Target, a cyclic-phosphate processing Receiver domain-containing protein from Actinomycetes (possibly one domain of it): MTPPKIVLVDDLRSFTDGTVAEIARTSAAGVQLLTTLGAGRIDELWLDHDLGGDDTIWPVVAVLEEAAFTGNPLTIGVVHIHSANPPGAARISQALTRWGYTVRVVSGSPRVGYLADNPPSA

Starting design, a 91-residue minibinder: SKEELKELADILEKLKKALKKVQNAEEKEEIIEAAKEAFQIIRAAFNLIDEVEENLEDDPEEEKKEFKILIKYIEDYIESIQEIVYKKLFQ

Predicted complex (target, then binder):
């Protein structure tokens, strides 16, 4: 059995339930990770809207959209948008759904939280 | 805040030009190139909207009115671009 390929783009949080994931802490790192994984299947892609400072998830969303309109969408089982920004989450969800990705907006998931080594700012 | 209004107006003008370029593209390669340019602007627009809405969160509703109007126009242009790109490349 092949373990699921799970990717998390979140500046501070990690899976707290033992899930093994590729983690990107910035939008630039997320873009690089998705570009590297390109042709492979991603079972779960978890996206946080706010990535610290002025950084947001939008460059990562752009990779997904560009792949789709050039005819080679990434193979993703489900995109989870876990963000406390309802308008931003809705905009991301609408954009990705238009291109055929399966998207779920998740608020307050128990699977993702702060670890002792990476506490929240302030 | 007046600086944010100017940024919204500037991105709206970029979106108008991007829409026209997508509308005018006829060959597949032209459509893809115009779409790539347009989606770079769309990404910047969503980023700007997100920052503006966060900064306005505690502002009086009277001051939010101008921002909401510009954001609405920006969103309408974005949707138009997305729809046209989808139709031209999907069909």
């Amino acid at each position: 059995m092949t373990p699921p390929k799970i990717v998390l783009v979140d500046d501070l949080r990690s899976f707290t339930d033992g899930t093994v994931a590729e983690i990107a802490r910035t939008s630039a790192a997320g873009v690089q990770l998705l570009t590297t994984l390109g042709a492979g299947r991603i079972d779960e892609l978890w996206l946080d809207h706010d990535l610290g400072g002025d950084d947001t998830i939008w460059p990562v969303v752009a990779v997904l959209e560009e792949a789709a309109f050039t005819g080679n969408p990434l193979t993703i089982g489900v995109v989870h948008i876990h963000s406390a920004n309802p308008p931003g989450a809705a905009r991301i969800s609408q954009a990705l759904t238009r291109w055929g990705y399966t998207v779920r907006v998740v608020s307050g998931s128990p699977r993702v939280g702060y670890l002792a080594d990476n506490p929240p700012s302030a | 805040s007046k600086e944010e209004l100017k940024e919204l107006a500037d991105i709206l003008e970029k979106l108008k030009k991007a829409l026209k370029k997508v509308q005018n593209a006829e060959e597949k390669e032209e459509i893809i190139e115009a779409a790539k340019e347009a989606f770079q602007i769309i990404r910047a627009a969503f980023n700007l909207i997100d920052e503006v809405e966060e900064n306005l969160e505690d502002d009086p509703e009277e001051e939010k009115k101008e921002f909401k109007i510009l954001i609405k126009y920006i969103e309408d242009y974005i949707e138009s671009i997305q729809e046209i790109v989808y139709k031209k490349l999907f069909q």

The site was a mostly helical surface of the target. It combined aromatic residues (W58, F69, W99), small nonpolar ones (P59, A62, A68, P87, A95), charged ones (E65, E66, R91, R98) and polar T70 and Q94, with H49 and T56 in loops. All structures and binding changes here were computed from predicted interfaces, and none was measured. The starting design, which served as the first lead, could not be placed on the target with confidence.

The first design carried I32V+A35R in the binder's second helix, and its predicted interface was neither stronger nor weaker. Trimming one hydrophobic side chain and adding a long cationic one left the placement uncertain, so there were no reliable contacts to compare. Neither substitution was kept.

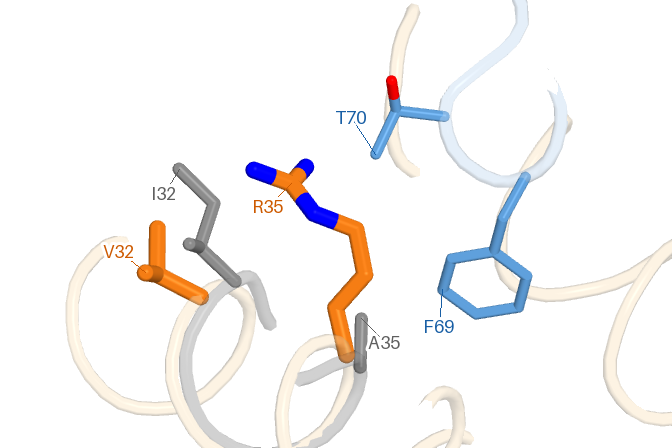
I32V+A35R near target F69 and T70, with the old binder laid onto the new pose, old side chains in gray, new ones in orange and target residues in blue. Only one of the repeated predictions is pictured each time, with dashes for its possible hydrogen bonds; a bond that most other predictions lack is treated as absent in the text.

R43W, in the same helix, yielded a binder predicted to grip the target about as firmly as the current lead. Exchanging a positive charge for a large aromatic ring did not settle the pose, and R43 stayed.

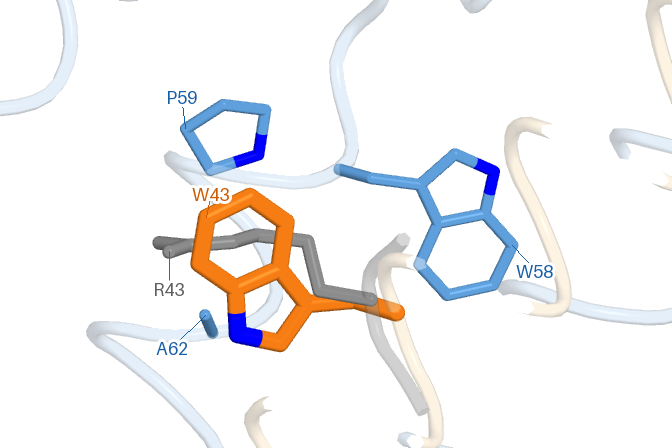
R43W with target W58, P59 and A62.

Under R43M+E53Q, interaction with the target was predicted to be disfavoured. Both substitutions removed a charge from the second helix, but without a trustworthy pose the loss could not be traced to either. The pair was dropped.

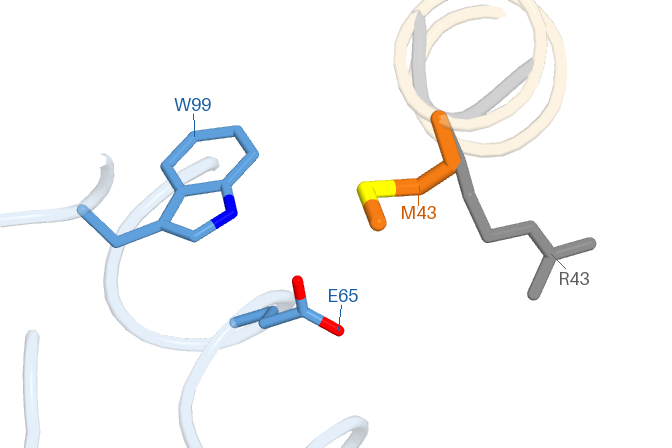
R43M with target E65 and W99, the old binder laid onto the new pose.

The F39W design was impaired in modelled binding. It enlarged an aromatic side chain on the second helix, and with the placement still unresolved, no contact explained the decline. F39 was retained.

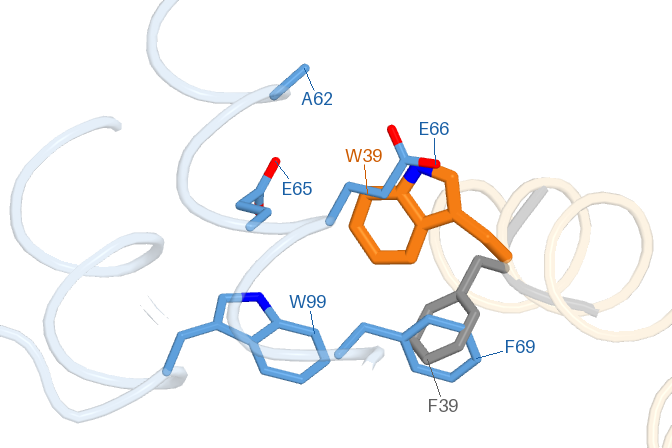
F39W with target A62, E65, E66, F69 and W99, the old binder laid onto the new pose.

E83F+Y86D left predicted affinity about as it was. These third-helix substitutions effectively swapped the places of an acid and an aromatic ring. No dependable pose emerged, and neither was adopted.

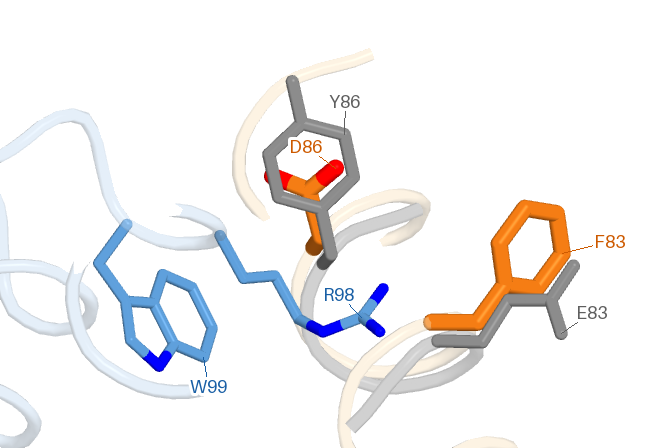
E83F+Y86D with target R98 and W99.

Under F90L, near the end of the third helix, the predicted interface became stronger. The binder now had a credible pose, in which L90 rested against target W99. The smaller, more flexible leucine may have fitted beside that indole more easily than a rigid phenyl ring. This design became the current lead.

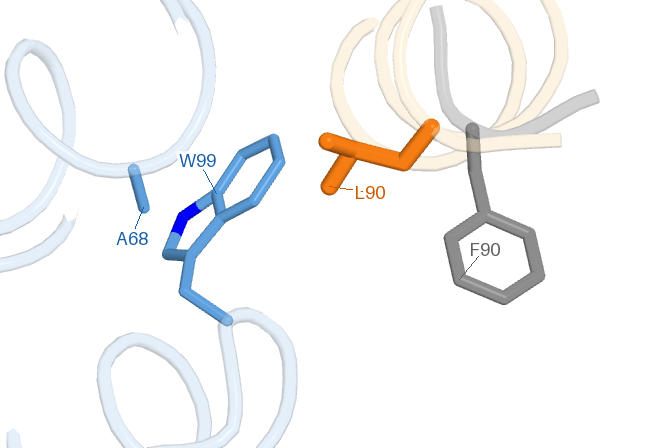
F90L with target A68 and W99.

R43V+F46Y yielded a binder predicted to grip much more firmly. The partners were the same before and after: binder position 43 lay against target W58 and P59, and position 46 against W58 and R91. Valine plausibly offered the nonpolar W58 and P59 a compact surface without a charge to bury, while tyrosine kept the aromatic packing and added a hydroxyl suited to polar surroundings. The gain could not be divided between them, and both were carried forward.

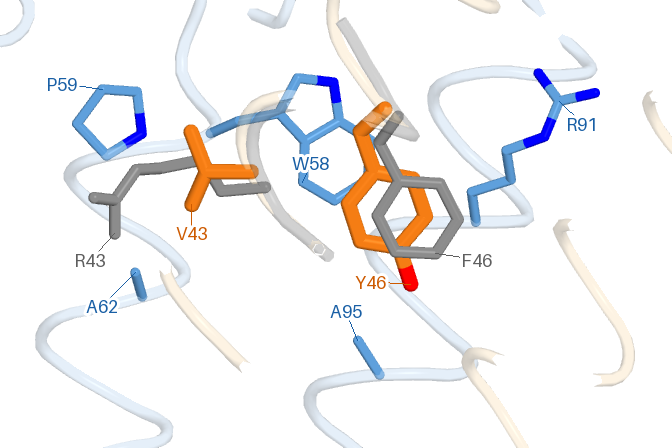
R43V+F46Y with target W58, P59, A62, R91 and A95.

With K36R+E53D, the modelled interaction was disfavoured. Like the lysine, binder R36 formed a salt bridge with target E66 and packed against E66 and F69. Binder D53 preserved the salt bridge to target R91, and binder D50 gained one to the same arginine. These contacts did not account for the loss, and the current lead stood.

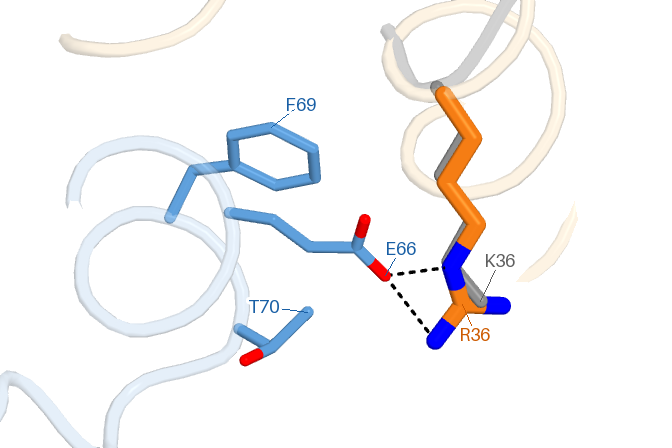
K36R with target E66, F69 and T70.

In predicted binding, the L90W design was impaired. Leucine had touched target W99, whereas tryptophan lay against A68 and P73 instead. Together with the earlier phenylalanine, this suggested that an aromatic ring at position 90 fitted poorly beside W99. L90 stayed.

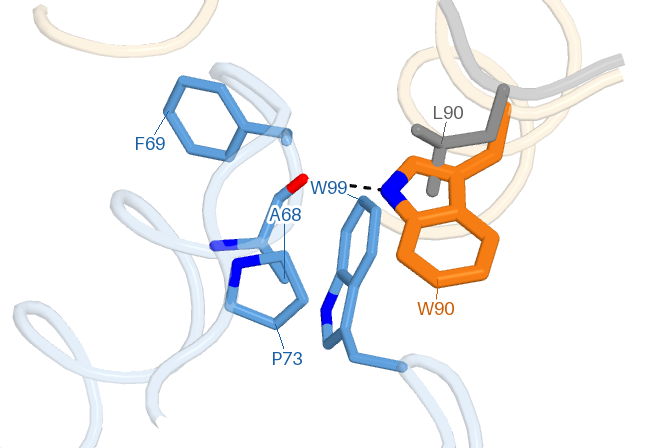
L90W with target A68, F69, P73 and W99.

E75Y+E83K, both in the third helix, sharply weakened predicted affinity. Binder E75 had formed a salt bridge with target R91, which tyrosine replaced with a hydrogen bond and packing. Binder E83 had only grazed target R98, while K83 lay against it, bringing like charges together. Elsewhere, binder E53 lost its salt bridge to R91, and binder D50 and Q82 lost their packing on target H49 and R98, respectively. Poorer charge pairing with the two arginines was a likely cause, though neither substitution was isolated. Both were discarded.

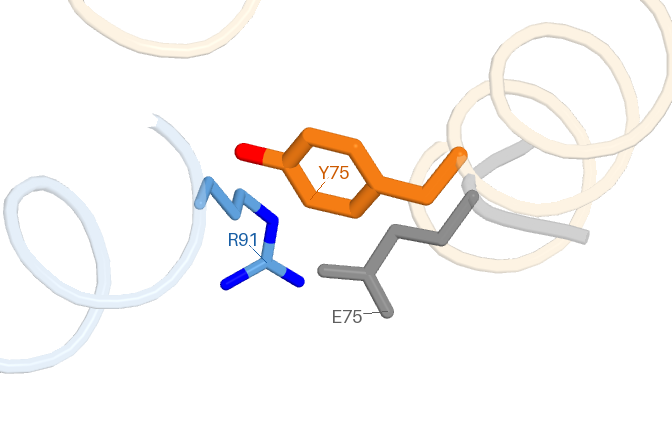
E75Y with target R91.

Under F39W+E53D, the computed interface became far weaker. In the current lead, binder F39 packed against target E65 and F69, and binder E53 paired with target R91. The new design could no longer be placed reliably. Tryptophan may have crowded the interface and aspartate may have had too little reach. Each had already appeared in a design that ranked lower, so either could have contributed, and neither was kept.

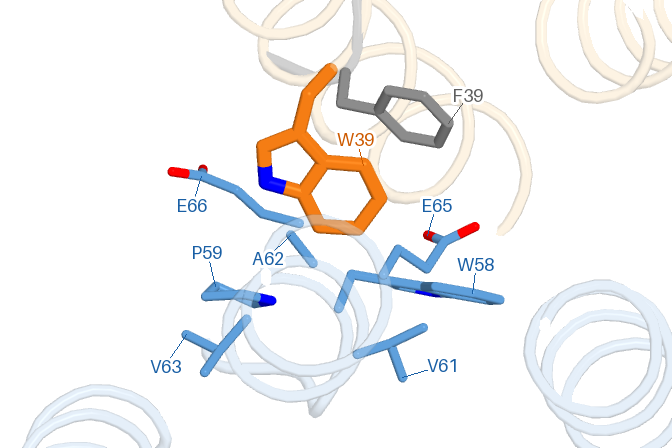
F39W with target W58, P59, V61, A62, V63, E65 and E66, the variant laid onto the earlier design's pose.

Q82R, in the third helix, yielded a binder predicted to hold the target far more firmly. Glutamine had hydrogen-bonded to target E65 and packed against R98. Arginine turned that hydrogen bond into a salt bridge and extended the packing to A95 and W99 as well. Its long side chain apparently served both parts of this mixed patch, covering nonpolar surface while delivering a positive charge to the acid. This became the current lead.

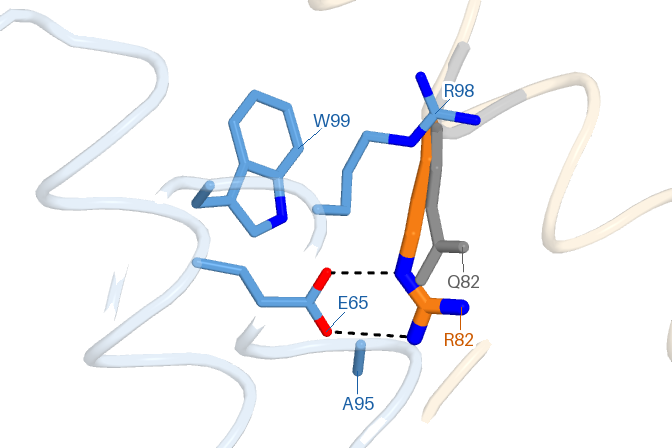
Q82R with target E65, A95, R98 and W99.

With K36R alone, the predicted interaction was essentially unaffected. Either basic residue made the salt bridge to target E66 and packed against E66 and F69. This pointed to E53D as the likelier cause of the earlier K36R+E53D loss, although the lead had changed in between. K36 was retained.

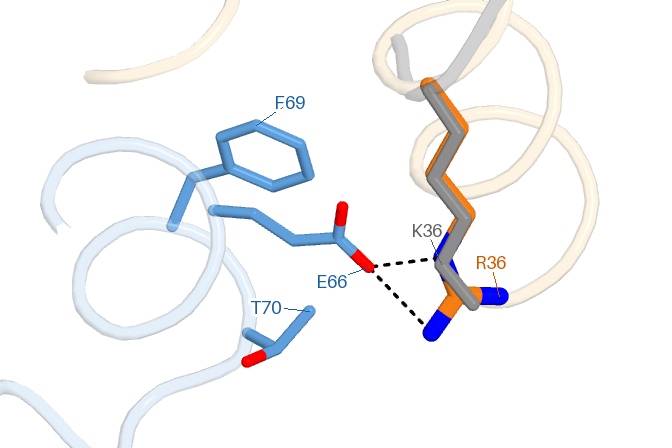
K36R with target E66, F69 and T70.

The K36Y+I71V design was severely impaired in modelled binding. Binder Y36 still packed against target E66 and F69, but the salt bridge to E66 was gone. Position 71, in the third helix, only brushed target R91 as either isoleucine or valine. The missing charge was the more evident explanation and agreed with the tolerance for arginine, but an effect of I71V could not be excluded. The pair was dropped.

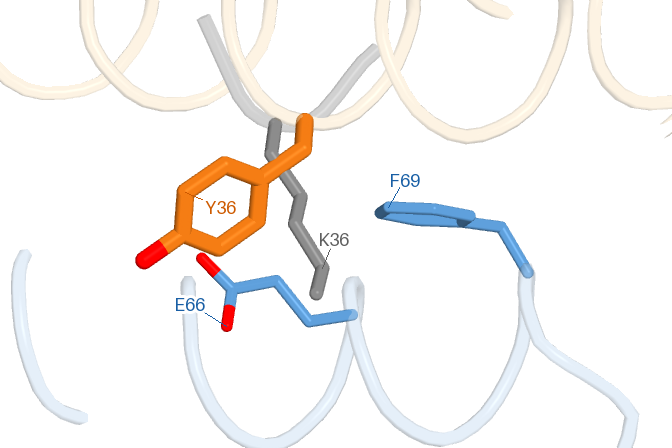
K36Y with target E66 and F69.

E75D left predicted affinity roughly where it was. The shorter acid still formed the salt bridge with target R91, suggesting that charge mattered more than length at this position. E75 stayed.

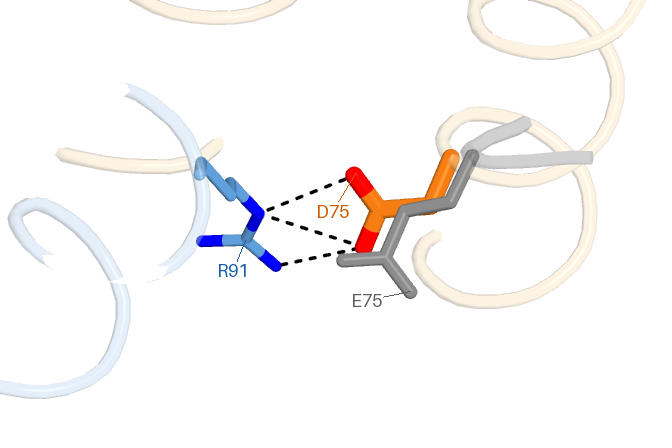
E75D with target R91.

Under E27G+E75D, the predicted interface was neither stronger nor weaker. Binder position 27 sat in a loop and made no persistent target contact as either residue. D75 again paired with target R91 and this time also packed against it, without evident benefit. Neither substitution was adopted.

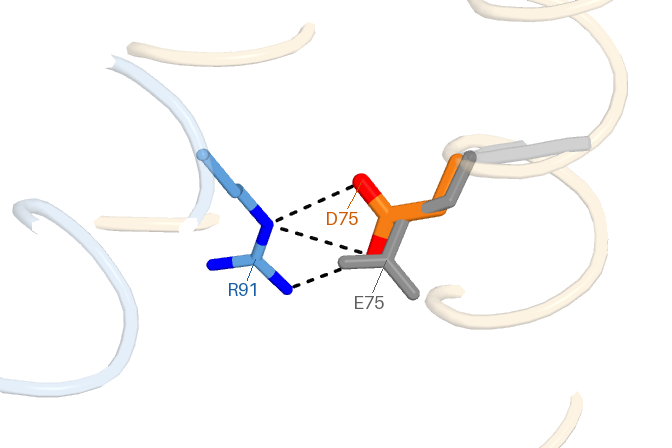
E75D with target R91.

The best design overall carried R43V+F46Y+Q82R+F90L. It had a confidently modelled interface and far better predicted binding than the start.

Final sequence: SKEELKELADILEKLKKALKKVQNAEEKEEIIEAAKEAFQIIVAAYNLIDEVEENLEDDPEEEKKEFKILIKYIEDYIESIREIVYKKLLQ

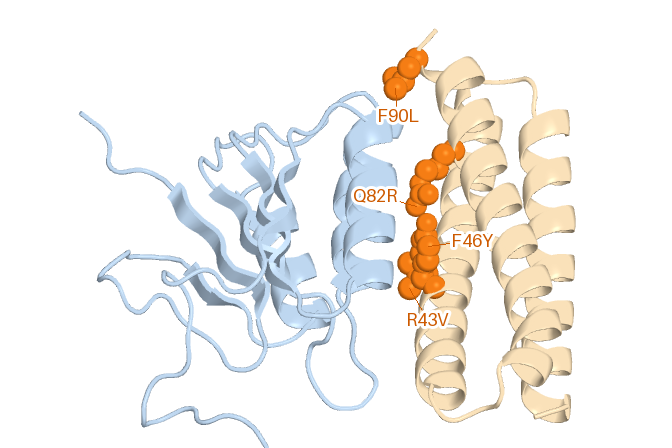
The whole final complex, with the target in pale blue, the binder in pale orange and side chains that differ from the start as orange spheres.

The predictions favoured a binder whose second and third helices covered the target's exposed aromatic residues. Binder V43 and Y46 lay on target W58, a compact nonpolar side chain alongside an aromatic one, though they were only tested together. Binder A35, F39, V85 and L89 packed around target F69, and V85, Y86 and L90 met W99, with leucine preferred to either aromatic residue tried at 90.

Around this packing, the predictions favoured complementary charges: arginine at binder position 82 for target E65, lysine or arginine at 36 for E66, and acids at 53 and 75 for R91. Either acid served at 75, while glutamate looked safer at 53. The final model also paired binder E79 with target R98, and hydrogen-bonded binder N47 to T56 and D50 to H49 and W58, although those binder positions were never varied. The predictions argued against tryptophan at 39 or 90 and, less directly because the substitutions came in pairs, against removing the charge at 36, 53 or 75 or placing lysine at 83 beside target R98.